The target is the addiction module toxin RelE from Collinsella sp. AM13-34, or possibly one domain of it.

Target sequence: MSVARFKVEFYDKTAEKEYLSLDGSVRAMVDKGIARLALRADEIGKPLSGLLAGCRELKFRTDGIRVIYRIRDGYFTCWFVG

The binder is an antibody Fv, starting from: VH: EVQLVESGGGLVQPGGSLRLSCAASGFTISDYRIHWVRQAPGKGLEWVGWILQSDGESDYADSVKGRFTISADTSKNTAYLQMNSLRAEDTAVYYCARLASDSTYWGQGTLVTVSS VL: DIQMTQSPSSLSASVGDRVTITCRASQDLFDVLAWYQQKPGKAPKLLIYSGDDLASGVPSRFSGSGSGTDFTLTISSLQPEDFATYYCQQYFDLPYTFGQGTKVEIK

Modelled complex:
């Protein structure tokens, strides 16, 4: 049984507001992705390049929603791009 | 250069035991999840389990729980798959691997044959 | 566990053909899906990760598409070295699971 390896935090208040404004079904999907990142953020997201070098992302079926995150000292910091 | 090399495969009777080794080079094995994946002759790939030694975490497929144990020895930079109570359906090529999204590394595999 | 269903199980094709292989997951994976190529006696080789990203050193004739539950691997113009078995693999949730494979054979 795996124990959470990373603690999650929002990048800023804007990221938190965007998360809270998601439609309930979309937010439930995002929550599932975040739960997996808490265990395996270093294995599952795709690395980004350029200005976002050092970040990773998850994409999902609902158009325009990506969870972008960075791993730092046992945390991952996330935000959303819609 | 990241490399993984499996060894220890062979012929064993049902009910027997065998330990496989996965020697790593080019990285510190305890910092990454090391997965074991097997492939029965002529069949597809089946995930067996993993260890992340730095966190003391491991997990196993239901088909091998209670019979297989994954461990690692950081001083030898090597992971191990201890297989007990072997059955004919455990016959397979066993791979060890690092399985991150953009970077995967597989060994060349070691064959385990469980036969009377 | 997340079940992965690949289709077709095998296909016959000629050099130059466009080949499409599909993979359906029993649960939403986001984009957390990989495609592997495997030749006899060799370890699997990563082709595509994150649903549509090409792994380093993989020819551009390979492409991935899809997200969620339905994913596709396309080889735009089949080459002689592409005759192999292809597997999709989800790494969204444990246990990691693979499709049953698609064998691509010479017509």
């Amino acid at each position: 049984m795996s124990v959470a390896r990373f603690k999650v935090e929002f990048y800023d208040k804007t990221a938190e507001k965007e998360y809270l404004s998601l439609d309930g079904s979309v937010r439930a999907m995002v929550d599932k992705g975040i739960a997996r990142l808490a265990l395996r953020a270093d294995e599952i997201g795709k690395p980004l390049s350029g200005l976002l070098a050092g970040c990773r992302e998850l994409k999902f079926r609902t158009d325009g929603i990506r969870v972008i995150y960075r791993i730092r000292d046992g945390y991952f910091t996330c935000w959303f791009v819609g | 250069e990241v490399q993984l090399v499996e060894s220890g495969g062979g012929l064993v009777q049902p009910g027997g035991s065998l330990r496989l080794s996965c020697a790593a080079s080019g990285f510190t094995i305890s910092d990454y999840r090391i997965h074991w994946v097997r492939q029965a002759p002529g069949k597809g790939l089946e995930w067996v389990g993993w260890i992340l030694q730095s966190d003391g975490e491991s997990d196993y497929a239901d088909s091998v729980k209670g019979r297989f144990t994954i461990s690692a020895d950081t001083s030898k930079n090597t992971a191990y798959l201890q297989m007990n109570s072997l059955r004919a359906e455990d016959t397979a090529v066993y791979y060890c691997a690092r399985l991150a999204s953009d970077s995967t590394y597989w060994g060349q595999g070691t064959l385990v044959t469980v036969s009377s | 566990d997340i079940q992965m269903t690949q289709s077709p199980s095998s296909l016959s094709a000629s050099v130059g053909d466009r080949v499409t292989i599909t993979c359906r997951a029993s649960q939403d994976l986001f984009d957390v899906l990989a495609w592997y190529q495997q030749k006899p006696g060799k370890a699997p080789k990563l082709l595509i990760y994150s649903g549509d990203d090409l792994a380093s050193g993989v020819p551009s004739r390979f492409s991935g598409s899809g997200s969620g539950t339905d994913f596709t691997l396309t080889i735009s113009s089949l080459q002689p070295e592409d005759f192999a078995t292809y597997y999709c693999q989800q790494y969204f949730d444990l246990p990691y699971t693979f499709g049953q494979g698609t064998k691509v054979e010479i017509k």

The site spans the target's N-terminal loop, a helix carrying M29 and R36, a loop from R40 to P47, and a strand from R56 to F60 followed by R61. Binder residues are marked VH or VL, target residues are unmarked, and numbering is sequential along each chain. All structures and binding effects here are computed, not measured. Each design is compared with its parent, the best design so far.

The first design makes the swap VL Y91V in CDR-L3, where the tyrosine rests against I44 and its backbone hydrogen-bonds to R40. The predicted outcome is a loss of binding. Valine hardly reaches either residue, which suggests it is too short to hold this loop.

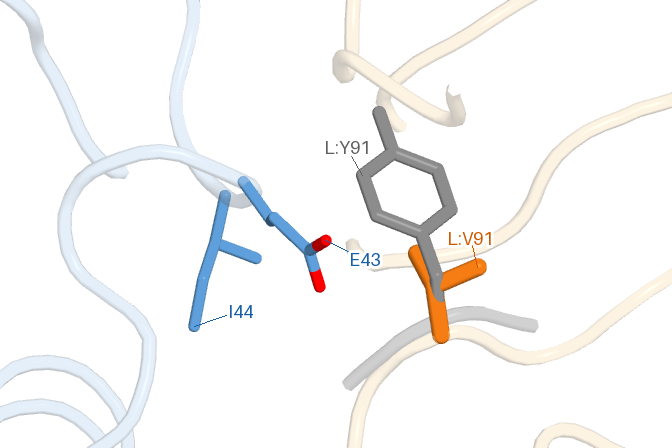
VL Y91V is shown near E43 and I44, with the old side chain gray, the new one orange and target residues blue. Only one of the repeated predictions is pictured each time, with dashes for its possible hydrogen bonds; some don't hold up in repeat predictions, and the text doesn't count them.

VH L52V shortens a CDR-H2 leucine that lies against R5. In the model, this seems to help binding, and the design becomes the parent. Valine makes no lasting contact with the target, so the contacts leave the gain unexplained.

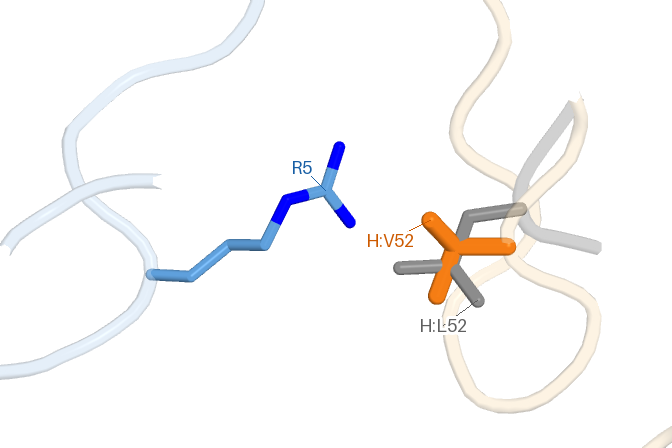
VH L52V is shown beside R5.

Next come VL F30M, D52R and Y91L. The phenylalanine covers M29, G33 and L58 through F60, the aspartate pairs with K59, and the tyrosine meets R40 and I44. Here the swaps sharply lower predicted binding. Methionine covers less surface, arginine brings positive charge near K59, and leucine gives up I44. Any of these could contribute.

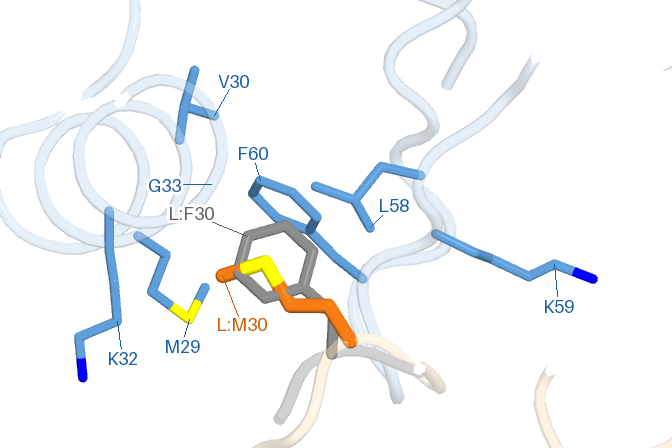
VL F30M is shown with M29, G33, L58, K59 and F60.

VH A100Q replaces a CDR-H3 alanine that grazes E43, while VL F30L replaces the ring lying across helix and strand. This variant is modelled as an improved binder, and both swaps carry forward. Glutamine hydrogen-bonds to the D42 backbone, and leucine retains L58 and F60. The added bond may outweigh the reduced packing, though neither swap is tested alone.

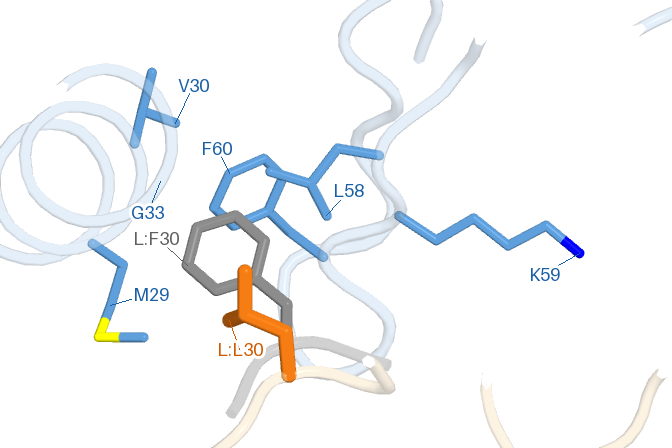
VL F30L is shown with M29, G33, L58 and F60.

VH E57Q and D102E alter acidic residues that touch A4 and P47, respectively. With these swaps, the binder is predicted to be on par with the parent, which stays. Glutamine bonds to the V3 backbone and the longer glutamate forms a salt bridge with R56. Such polar contacts may only repay the cost of shedding water.

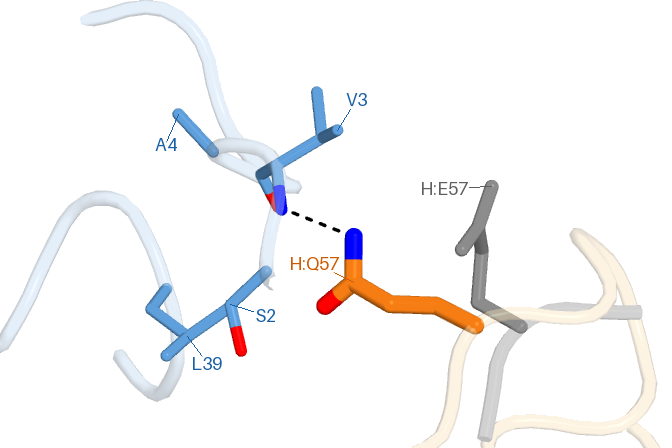
VH E57Q is shown with S2, V3, A4 and L39.

Another design combines VH R33G and E57Q with VL V32A. The arginine pairs with D42, lies along R40 and E43, and bonds to the V3 and L39 backbones; the glutamate touches A4, and the valine I44. The computed outcome is no real change in binding, and the parent stands. Glycine and alanine make little contact, while glutamine engages V3 and R5. The contacts do not explain why losing so much is tolerated.

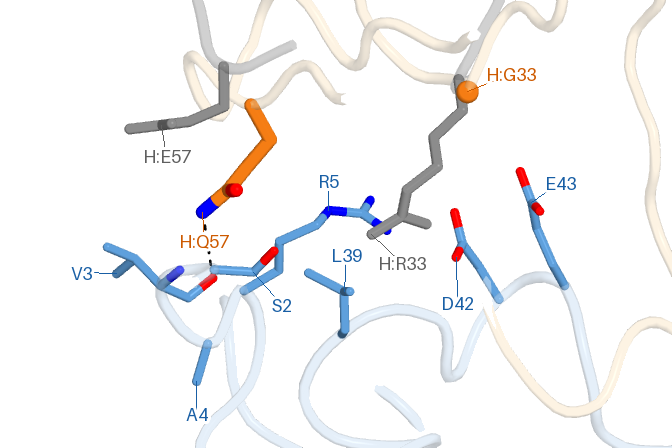
VH R33G and E57Q are shown with V3, R5, L39, D42 and E43.

VH R33S replaces the same arginine, alongside VH D102F at the P47 contact and VL D52Y at an aspartate now paired with R61. By prediction, the set seems to hurt binding badly. Serine only brushes the target, phenylalanine stays on P47, and tyrosine trades the R61 salt bridge for a hydrogen bond and packing. Since removing the arginine is tolerated in the preceding design, losing acidic groups near a basic surface may matter more.

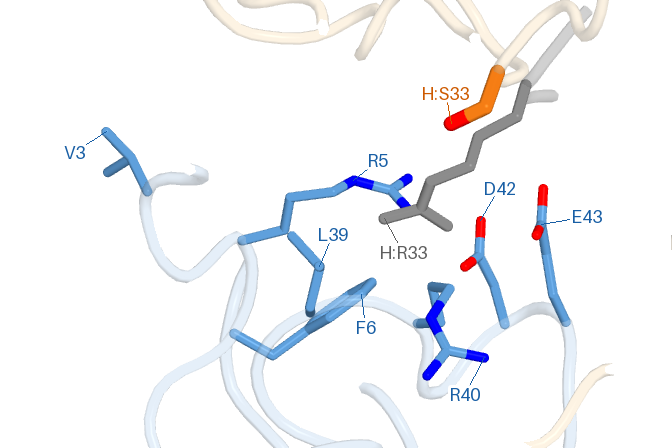
VH R33S is shown with R5, L39, R40, D42 and E43.

VH S101A and D102E are joined by VL Y96Q. The serine touches I44 and bonds to the E43 and G45 backbones, the aspartate meets P47, and the tyrosine hydrogen-bonds to R40 and E43. Here the swaps raise predicted binding, giving a new parent. Alanine keeps the backbone bond to E43, glutamate adds a salt bridge to R56, and glutamine scarcely reaches the target. VL D31 and S50 also gain contacts with R61. VH D102E appears earlier in a neutral design, so its salt bridge cannot simply take the credit.

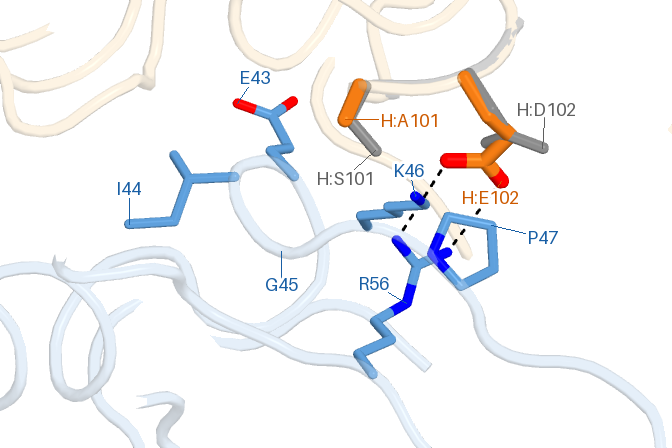
VH S101A and D102E are shown with E43 through P47 and R56.

VH V52W and A101Y enlarge a valine now resting on V3 and A4 and the alanine bonded to E43. The variant behaves in the model as a compromised binder. Tryptophan reaches R5, F6 and D42 instead, and tyrosine loses the backbone bond to E43. Bulk at either position may disturb a close fit.

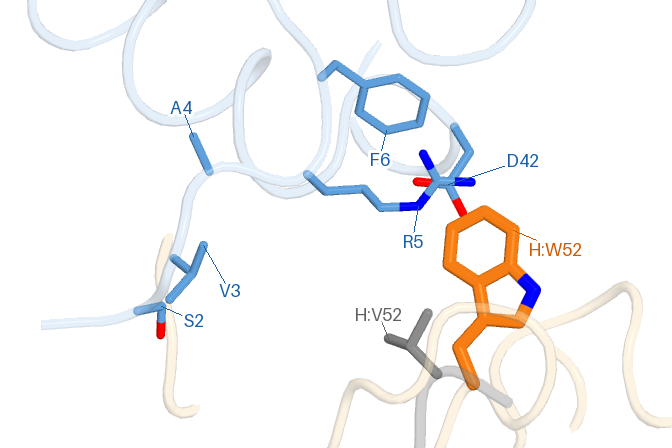
VH V52W is shown with V3, A4, R5, F6 and D42.

VH E57Q, at the A4 contact, is now paired with VL D53S, which replaces an aspartate salt-bridged to K46. The resulting binder is expected to match the parent and is not kept. Glutamine again bonds to the V3 backbone, and serine hydrogen-bonds to K46, perhaps making up for part of the lost charge pair.

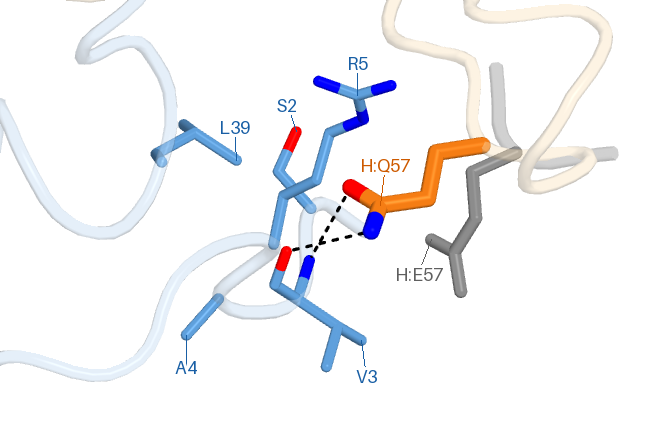
VH E57Q is shown with V3, A4 and R5.

VH Q53P changes a residue with no persistent target contact, and VH E57Q again changes the one beside A4. The predicted outcome is essentially unchanged binding, so the parent remains. Proline stays clear of the target and glutamine only skims V3 and R5, consistent with minor roles for both positions.

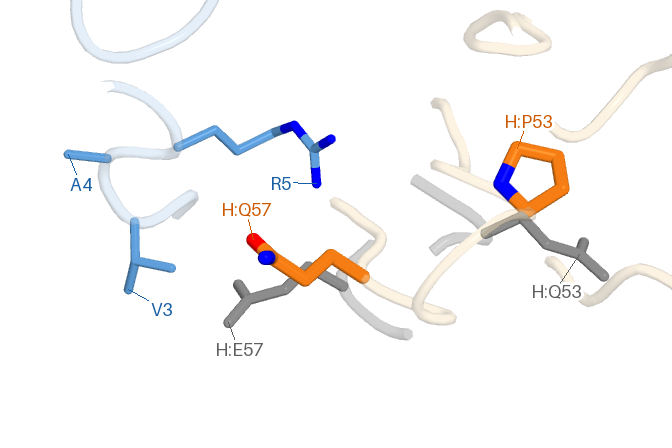
VH E57Q and Q53P are shown with V3, A4 and R5.

VH Y32R replaces a tyrosine that grazes S2, and VL L30S replaces the leucine on L58 and F60. On computation, the pair seems to hurt binding. Arginine finds no stable partner, serine keeps only F60, and VL D31 and S50 lose contacts with R61. A small polar side chain probably covers the hydrophobic patch poorly, although the added positive charge could also contribute.

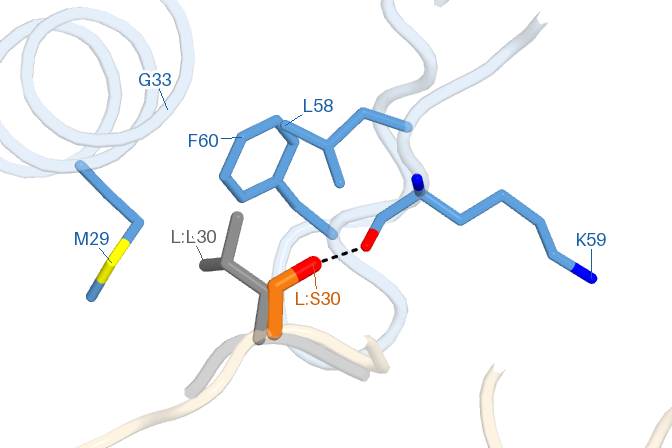
VL L30S is shown with M29, L58 and F60.

VH L99K comes with VL Y91K and F92W. The leucine brushes E43, the tyrosine holds R40 and I44, and the phenylalanine lies on G33 and R36. Here the swaps lower modelled binding. VH K99 meets E43 and tryptophan adds K32 and a backbone bond to R40, but VL K91 leaves I44, and VH Q100 loses its bond to D42. Placing lysines near R40 may cost more than the new contacts return.

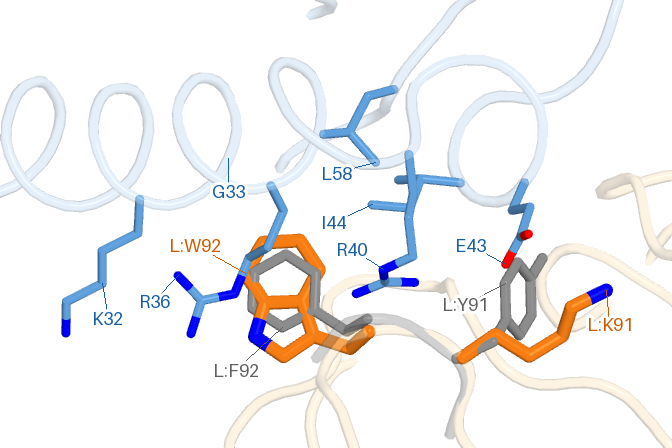
VL F92W and Y91K are shown with K32, G33, R36, R40 and I44.

VH I29L alters a CDR-H1 residue that makes no regular contact with the target. The variant is predicted to be equivalent to the parent and is set aside. Leucine also stays off the target, so a conservative swap plausibly matters little, even though some VL contacts with R61 lapse.

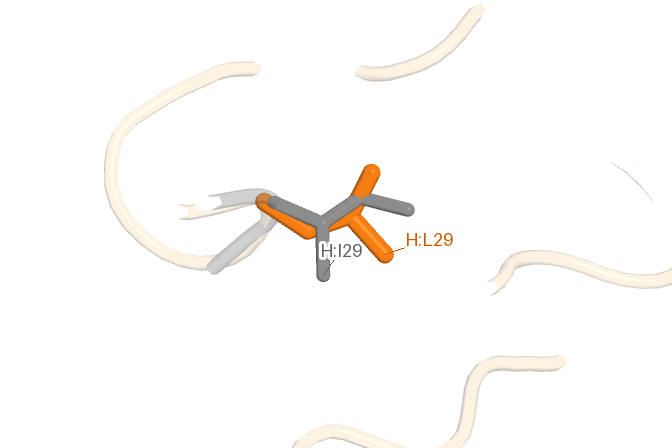
VH I29L is shown with no target residue close enough to draw.

VL Y91L and Q96G replace the tyrosine on R40 and I44 and a glutamine that lightly touches R40 and E43. With both, the binder is expected to be poorer than the parent. Leucine keeps the backbone bond to R40 but loses I44, and glycine makes no lasting contact. VH R33 and H35 also lose their bonds to D42 and E43, suggesting a looser hold on the whole loop.

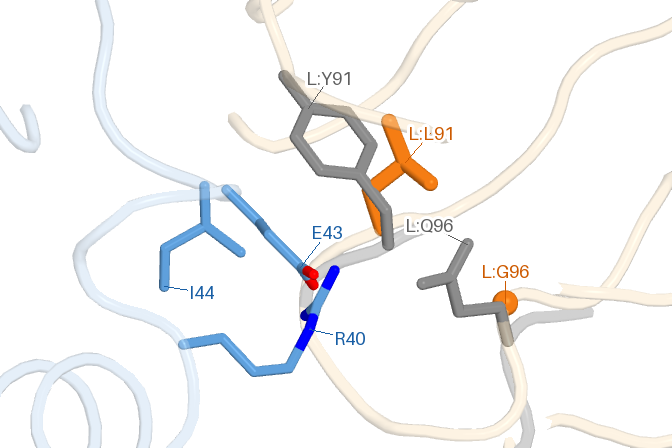
VL Y91L and Q96G are shown with R40, E43 and I44.

VL S50N and Y91N replace a serine whose backbone bonds to R61 and the same tyrosine on I44. Here the swaps keep predicted binding steady, and the parent is retained. Both backbone bonds survive, VL N91 adds hydrogen bonds to R40 and the E43 backbone, and VL N50 bonds to the I44 backbone. These polar contacts may compensate for the missing ring.

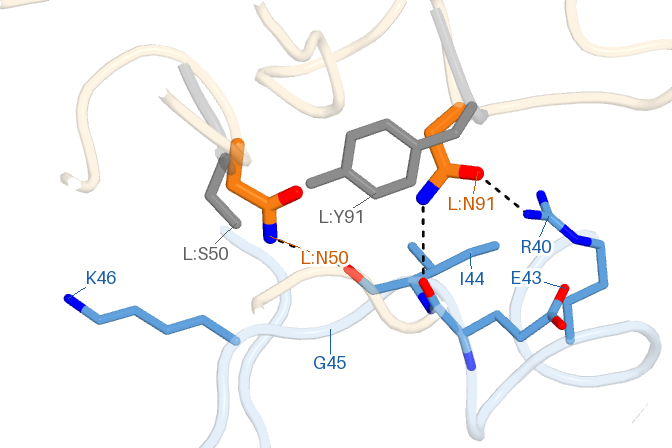
VL Y91N and S50N are shown with R40 and E43 through K46.

The best design overall carries VH L52V, A100Q, S101A and D102E with VL F30L and Y96Q, and is predicted to bind far better than the start.

Its sequence is: VH: EVQLVESGGGLVQPGGSLRLSCAASGFTISDYRIHWVRQAPGKGLEWVGWIVQSDGESDYADSVKGRFTISADTSKNTAYLQMNSLRAEDTAVYYCARLQAESTYWGQGTLVTVSS VL: DIQMTQSPSSLSASVGDRVTITCRASQDLLDVLAWYQQKPGKAPKLLIYSGDDLASGVPSRFSGSGSGTDFTLTISSLQPEDFATYYCQQYFDLPQTFGQGTKVEIK

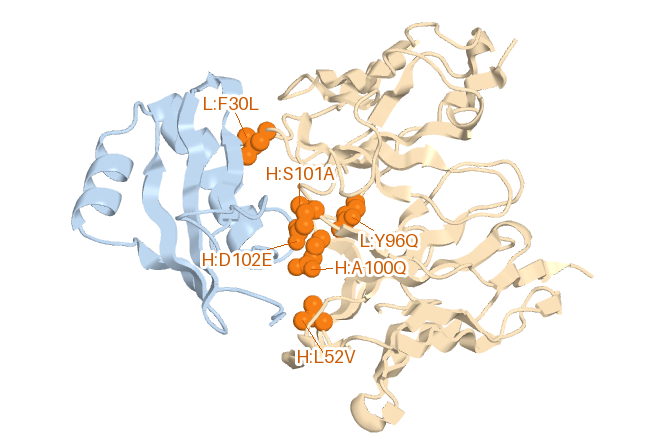
The final complex is shown with the target pale blue, the binder pale orange and side chains that differ from the start as orange spheres.

The predictions favor a binder that fits closely around the loop from R40 to P47. VL Y91 supplies packing on I44, and every design replacing it fares worse except the one offering new hydrogen bonds through asparagines. VH H35 and Q100 bond to this loop, while a small residue at VH 101 preserves the backbone bond to E43. On either side, the favored choices are a compact valine at VH 52 and a hydrophobic leucine at VL 30 against L58 and F60.

The favored design also meets basic residues with acids: VH E102 at R56, VL D31 and D52 at R61, VL D53 at K46 and VL D93 at R36. Not every contact is essential, since designs changing VH R33, VH E57 or VL D53 can come out level. The predictions disfavor valine at VL 91 and, on the less certain evidence of combined swaps, large aromatics at VH 52 and 101, serine at VL 30, removal of the acid at VL 52, and added positive charge facing this largely basic site.